# Reading the interface of a minibinder for malonate decarboxylase acyl carrier protein

The target was the acyl carrier protein of bacterial malonate decarboxylase. Its site was mostly helical, with hydrophobic patches bordered by acidic side chains and arginines.

Target sequence: MEQLKYNLPSKAQQAQRDAILVGVTASGNCEVLLEKGDDPAHCAVDIQTSARGFGPIWQAVLSDFAERKSAGGLKIEIHDVGATPAVVSLRLDQALEAWENEHGQ

The starting binder, 82 residues long: QNLTAKEETFIASAIEALRVKKISPEAYEYNLETAREYAETELQKKAFEALVAGDLKEFKRLMRQLIPKEARTLRRRLEELQ

The two are predicted to dock like this:
């Protein structure tokens, strides 16, 4: 397993919620945990992945996410068990949509 | 939803290849290769061929057939492709 950490500029997330967990730690999937972080101007991401050598791809995926979304002030933990970066990108979008959804029950 | 992990990987990777093409040639090639690897059904293979051909209109038409209406995030990502 490889652990990577990122702190990406992003627009401040306005929604206030308890932590949200999406996905599963199963083959070909990942688990994404969103929780409140400390800095409203940045998105903190911590990835534990079984893949190696994906650094530039992770940078592209995460930078794209932070630029498109209001993820500032969030702390994101990703636990990957063979998920491709595309599935991780999808899970991030799904998690943020759940964070912003008033019906997130 | 009703997508298997393999189906989701194909769909997500095919869309992601186009999303990141202008951002990272390395990410584009990785996602393109993943989509090629996971294309199993005839419909998936036709969608992959449209992707490689640069035929965005045909690609979207075929991908709409692969993505359940309830998979809102995937559908939004698809329709946002330019």

All structures and outcomes here were computed, and it would take experiments to confirm them.

At the start, binder helix 1 lay along target A86 and L90, with salt bridges to D64 and R91. Helix 2 covered the patch around target I57, and helix 5 met target L90, D93 and E97. Each trial applied one or more swaps to the incumbent, the best binder so far.

## The charged rim

Trial 1, I23→K in helix 1, ranked better and became the incumbent. The isoleucine had only grazed target D64, whereas lysine formed a salt bridge with it, probably a better match for this acidic edge. Binder T9 also reached target T84, while helix 2 lost contact with target F54 and P56.

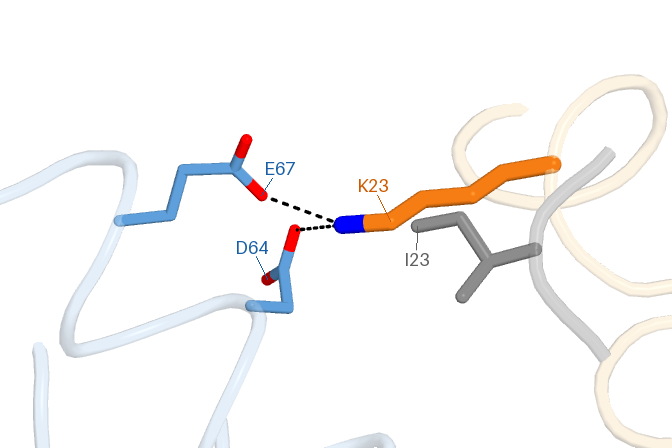
Binder I23→K beside target D64 and E67, with the old side chain gray, the new one orange and target residues blue. Each close-up shows one of several predicted models, with close polar atoms joined by dashes; a bond that most other predictions lack is treated as absent in the text.

Trial 2, E8→L + R76→A, ranked far worse. In helix 1, leucine traded the glutamate's contact with target L90 and salt bridge to R91 for a contact with V87. In helix 5, alanine gave up the bridge to target E97. Losing both charge pairs was the likely cause, though their shares could not be separated.

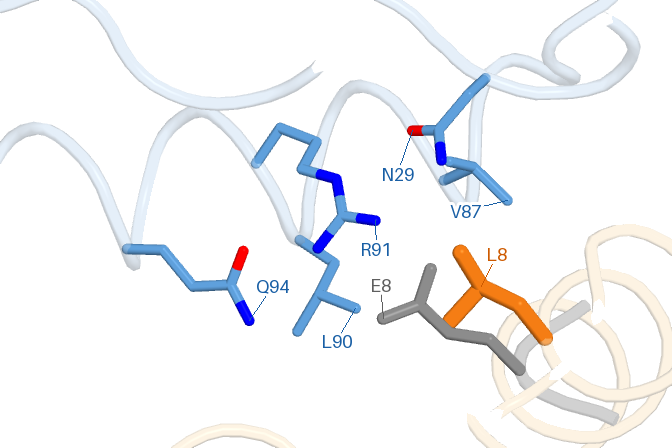
Binder E8→L with target V87, L90 and R91 among its neighbors.

Trial 3, T73→Y in helix 5, was far inferior by the score. Threonine had rested against target L90 and Q94 and hydrogen-bonded to E97. Tyrosine touched the same residues without that bond, suggesting that bulk was a poor substitute for a well-placed hydroxyl.

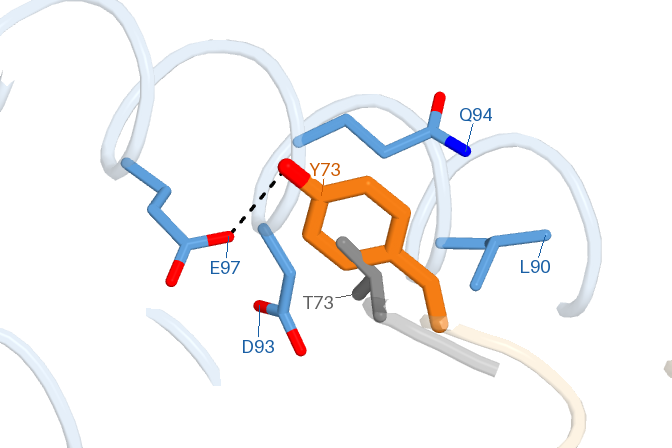
Binder T73→Y facing target L90, D93, Q94 and E97.

## The central face and its flanks

In trial 4, E16→H in helix 1 ranked far worse. Histidine kept the contact with target A86, added V61 and removed a negative charge near D64. However, binder R19 lost its salt bridge to target D64, which may have outweighed those gains.

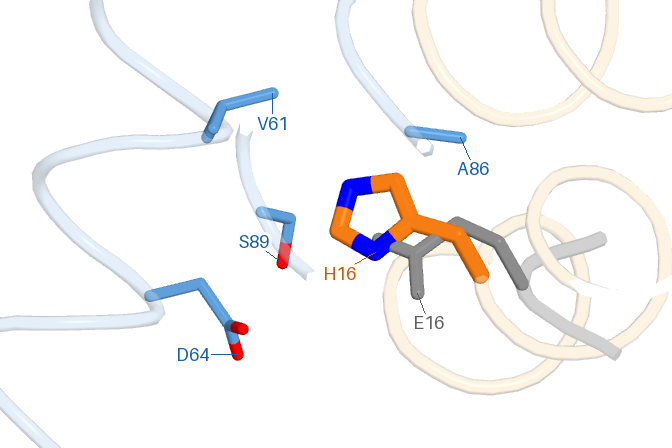
Binder E16→H among target V61, D64, A86 and S89.

With T73→F, trial 5 ranked worse. Phenylalanine lay against target D93, Q94 and E97, but lost threonine's L90 contact and E97 hydrogen bond. A new bridge from binder R72 to target E97 evidently did not compensate. Both aromatic swaps pointed toward a small hydrogen-bonding residue here.

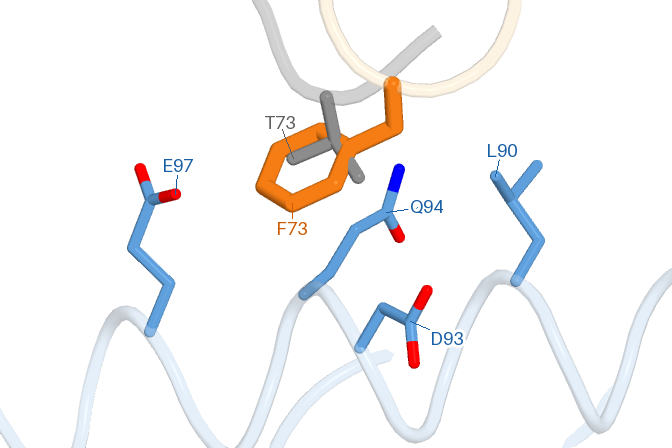
Binder T73→F beside target L90, D93, Q94 and E97.

Trial 6, N31→H + T34→V in helix 2, was inferior by the score. Histidine settled against target P85 and A86, where asparagine had only brushed A86, while valine largely lost threonine's contact with target T84. This trial alone could not assign the cost to either swap.

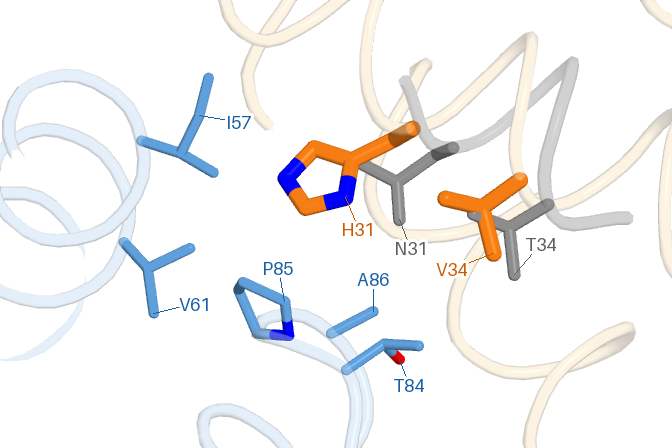
Binder N31→H + T34→V near target I57, V61, T84, P85 and A86.

Trial 7 combined R19→P + R76→M and ranked far worse. The arginines had bridged to target D64 and E97, respectively. The variant could not be placed reliably on the target, so its contacts were unknown. Besides the lost charges, proline may have disrupted helix 1, since it lacks the backbone NH needed for helical hydrogen bonding.

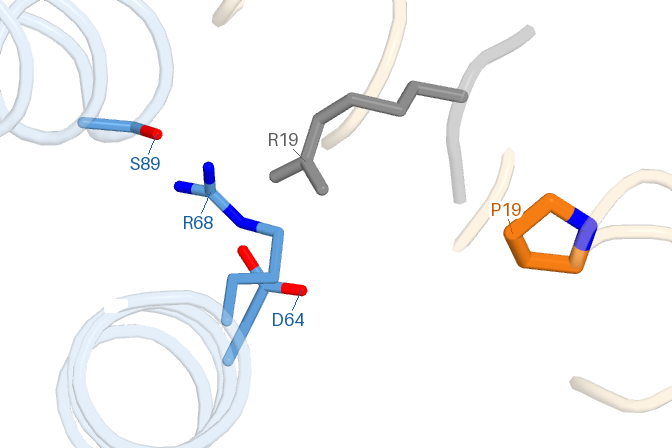
Binder R19→P, overlaid on the earlier design's pose, with target D64, R68 and S89.

## Helix 5 opposite target S89 and D93

Trial 8, R77→L, ranked worse. Arginine had hydrogen-bonded to target S89, touched L90 and bridged to D93, although it sat near the positive R68. Leucine kept only a packing contact with D93, and binder R19 lost its bridge to target D64. Relieving the repulsion apparently did not repay the lost polar bonds.

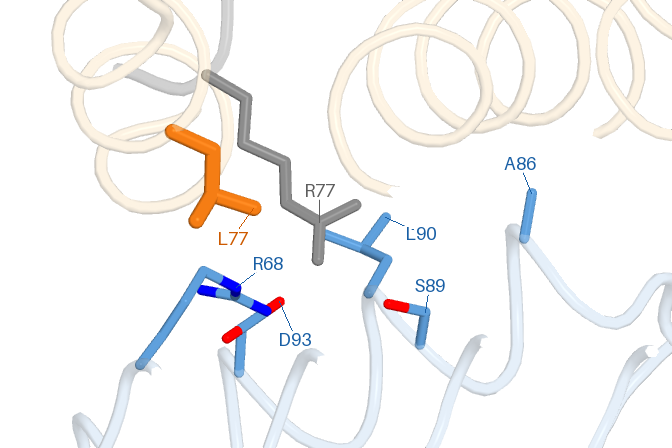
Binder R77→L opposite target R68, A86, S89, L90 and D93.

Trial 9, R75→Q + R77→Q, was superior by the score, and both swaps were carried forward. Binder position 75 had no consistent target partner before or after. Binder Q77 replaced the arginine's network with a hydrogen bond to target D93, plausibly keeping a polar link without repelling R68. Binder E16 also gained a contact with target V61 and a hydrogen bond to S89.

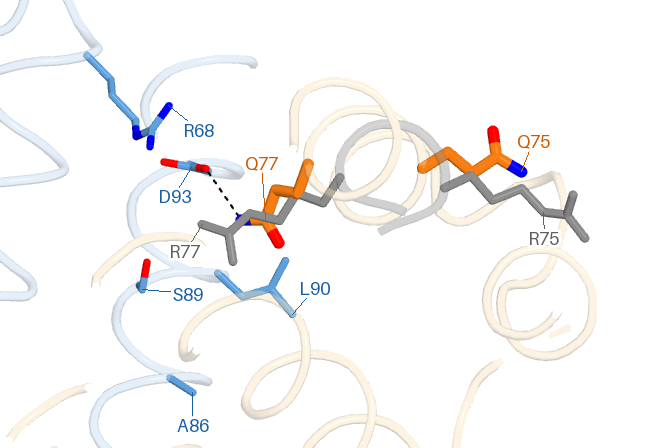
Binder R75→Q + R77→Q with target R68, A86, S89, L90 and D93.

Trial 10, the reversal Q77→R, ranked worse. Arginine recovered its old network, along with its proximity to target R68. Binder E16 lost its links to target V61 and S89, and binder R19 lost a bridge to target D93. Because binder Q75 stayed, this isolated a preference for glutamine at 77, despite its sparser contacts.

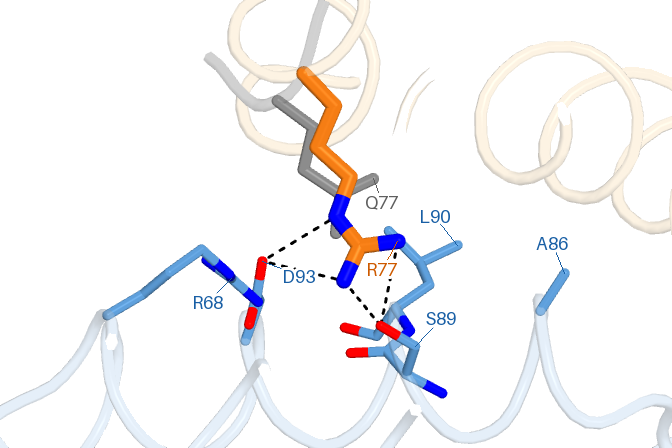
Binder Q77→R near target R68, A86, S89, L90 and D93.

## Around target V61 and A86

In trial 11, E16→M ranked better and gave the new incumbent. Methionine kept the contacts with target V61 and A86, shedding the S89 hydrogen bond and the negative charge near D64. Binder R19 lost its bridge to target D93 but leaned against D64. A flexible nonpolar chain probably suited this patch better than a carboxylate or histidine's rigid, polar ring, although histidine had been tried in an earlier incumbent.

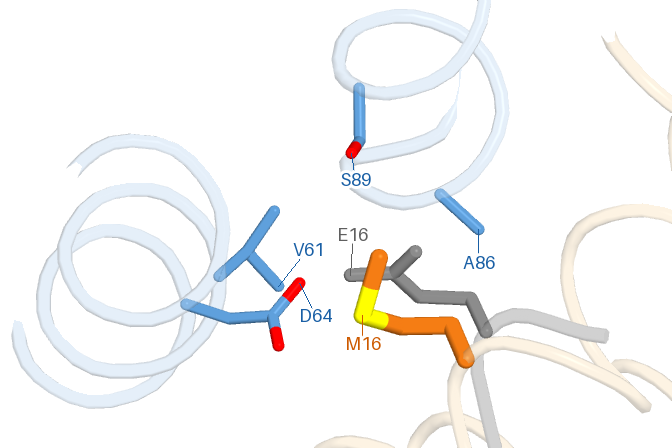
Binder E16→M against target V61, D64, A86 and S89.

Trial 12, M16→E + K23→E, was inferior by the score. Binder E16 regained its bond to target S89 but again sat near D64. The lysine had by now been lying along target A60, S63 and D64 and bridging to E67, whereas its replacement held no lasting contact. Both acids probably matched this acidic stretch poorly.

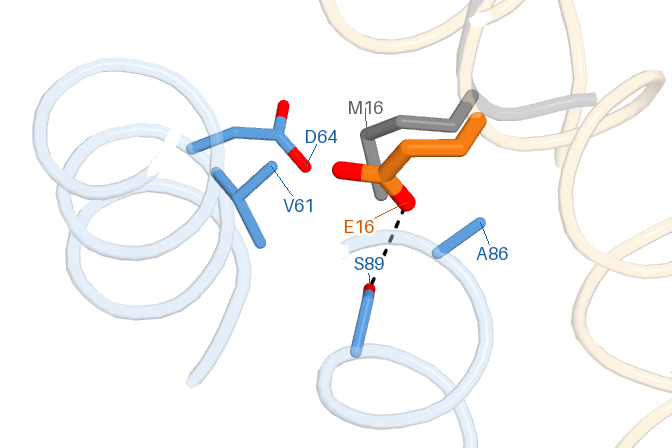
Binder M16→E with target V61, D64, A86 and S89.

Trial 13, N31→H alone, ranked about level, and the incumbent stayed. Histidine made firmer contact with target A86 than asparagine had, to no evident benefit. That cast suspicion on T34→V in trial 6, though the background had since changed.

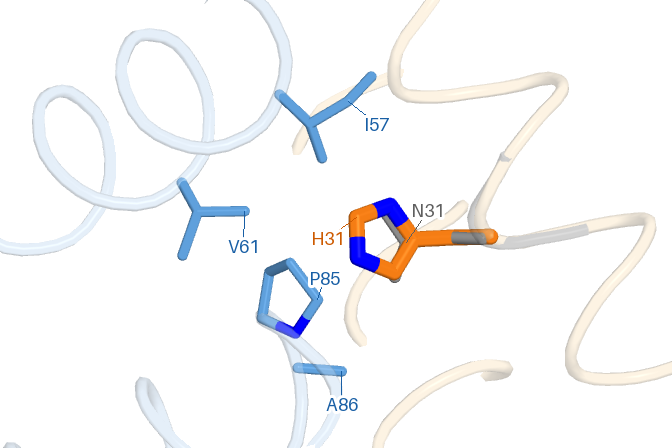
Binder N31→H beside target I57, V61, P85 and A86.

## Around target L90 and R91

Trial 14, E8→S, ranked worse. The short serine only skimmed target V87, losing glutamate's contact with L90 and bridge to R91. Reach, charge or both seemed to matter.

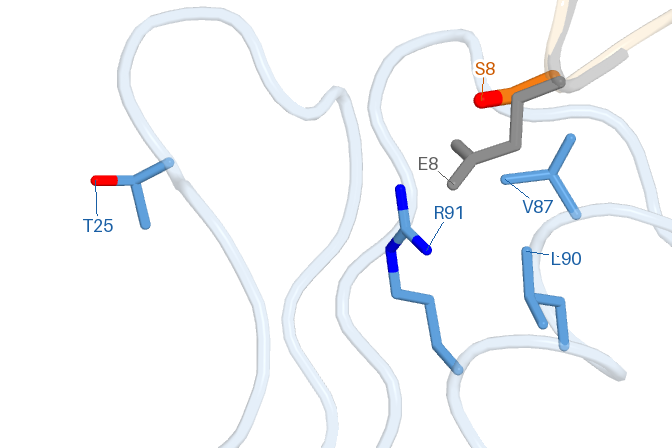
Binder E8→S near target T25, V87, L90 and R91.

Trial 15, L74→E in helix 5, was roughly equal by the score and was not kept. Both side chains touched target L90, perhaps because glutamate's methylene groups could stand in for leucine.

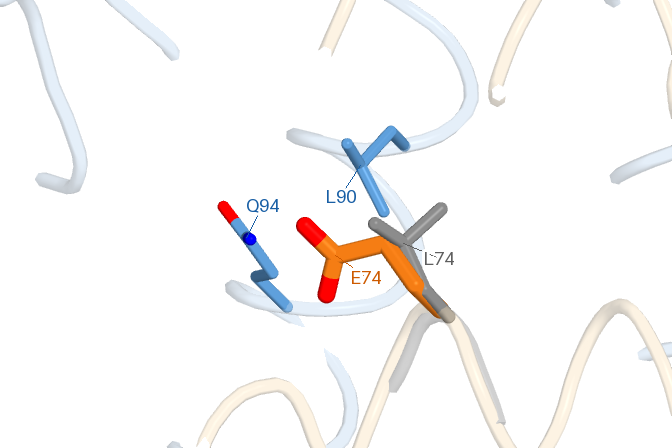
Binder L74→E next to target L90 and Q94.

Trial 16, E8→M + L74→V, ranked worse. Methionine touched target V87 and L90 but could not bridge to R91, while valine kept the L90 contact. Binder Y30 also lost target P85. Neither swap was isolated, but every variant that replaced binder E8 had lost the bridge and fallen behind.

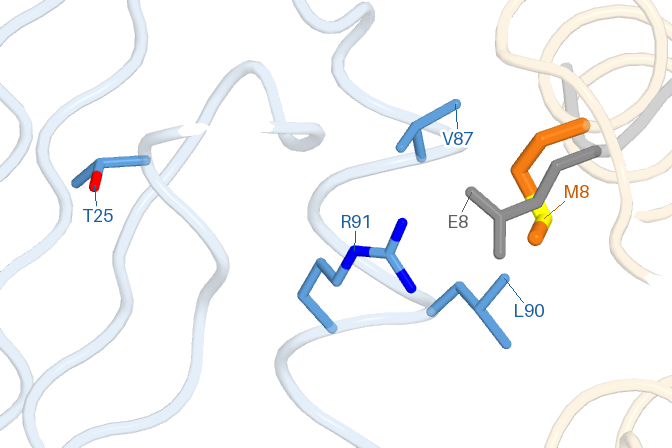
Binder E8→M with target T25, V87, L90 and R91.

## The whole interface

The best design came from trial 11. It carried E16→M + I23→K + R75→Q + R77→Q and ranked far better than the start, with a confidently predicted interface.

Final sequence: QNLTAKEETFIASAIMALRVKKKSPEAYEYNLETAREYAETELQKKAFEALVAGDLKEFKRLMRQLIPKEARTLQRQLEELQ

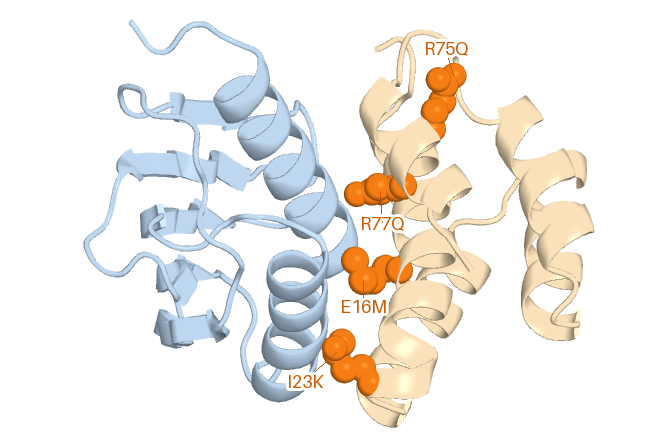
The final complex, with the target pale blue, the binder pale orange and side chains that differ from the start as orange spheres.

The predictions favored a nonpolar center, with binder A12, M16 and V20 covering target A60, V61, A86 and V87. Binder A27 and Y30 lay against target I57, although of these positions only 16 was varied. Around that center they favored complementary charges: an acid at binder 8 for target R91, and lysine at 23 for the D64 and E67 edge. Binder R19 and R76 faced target D64 and E97, but were tested only in paired swaps. On helix 5, neutral hydrogen bonders were preferred, threonine at 73 for target E97 and glutamine at 77 for target D93.

Histidine at binder 31 and glutamate at 74 were tolerated. The predictions argued against aromatics at 73, leucine or arginine at 77, histidine at 16, acids facing target D64, loss of the bridge to R91 and, probably, proline within helix 1.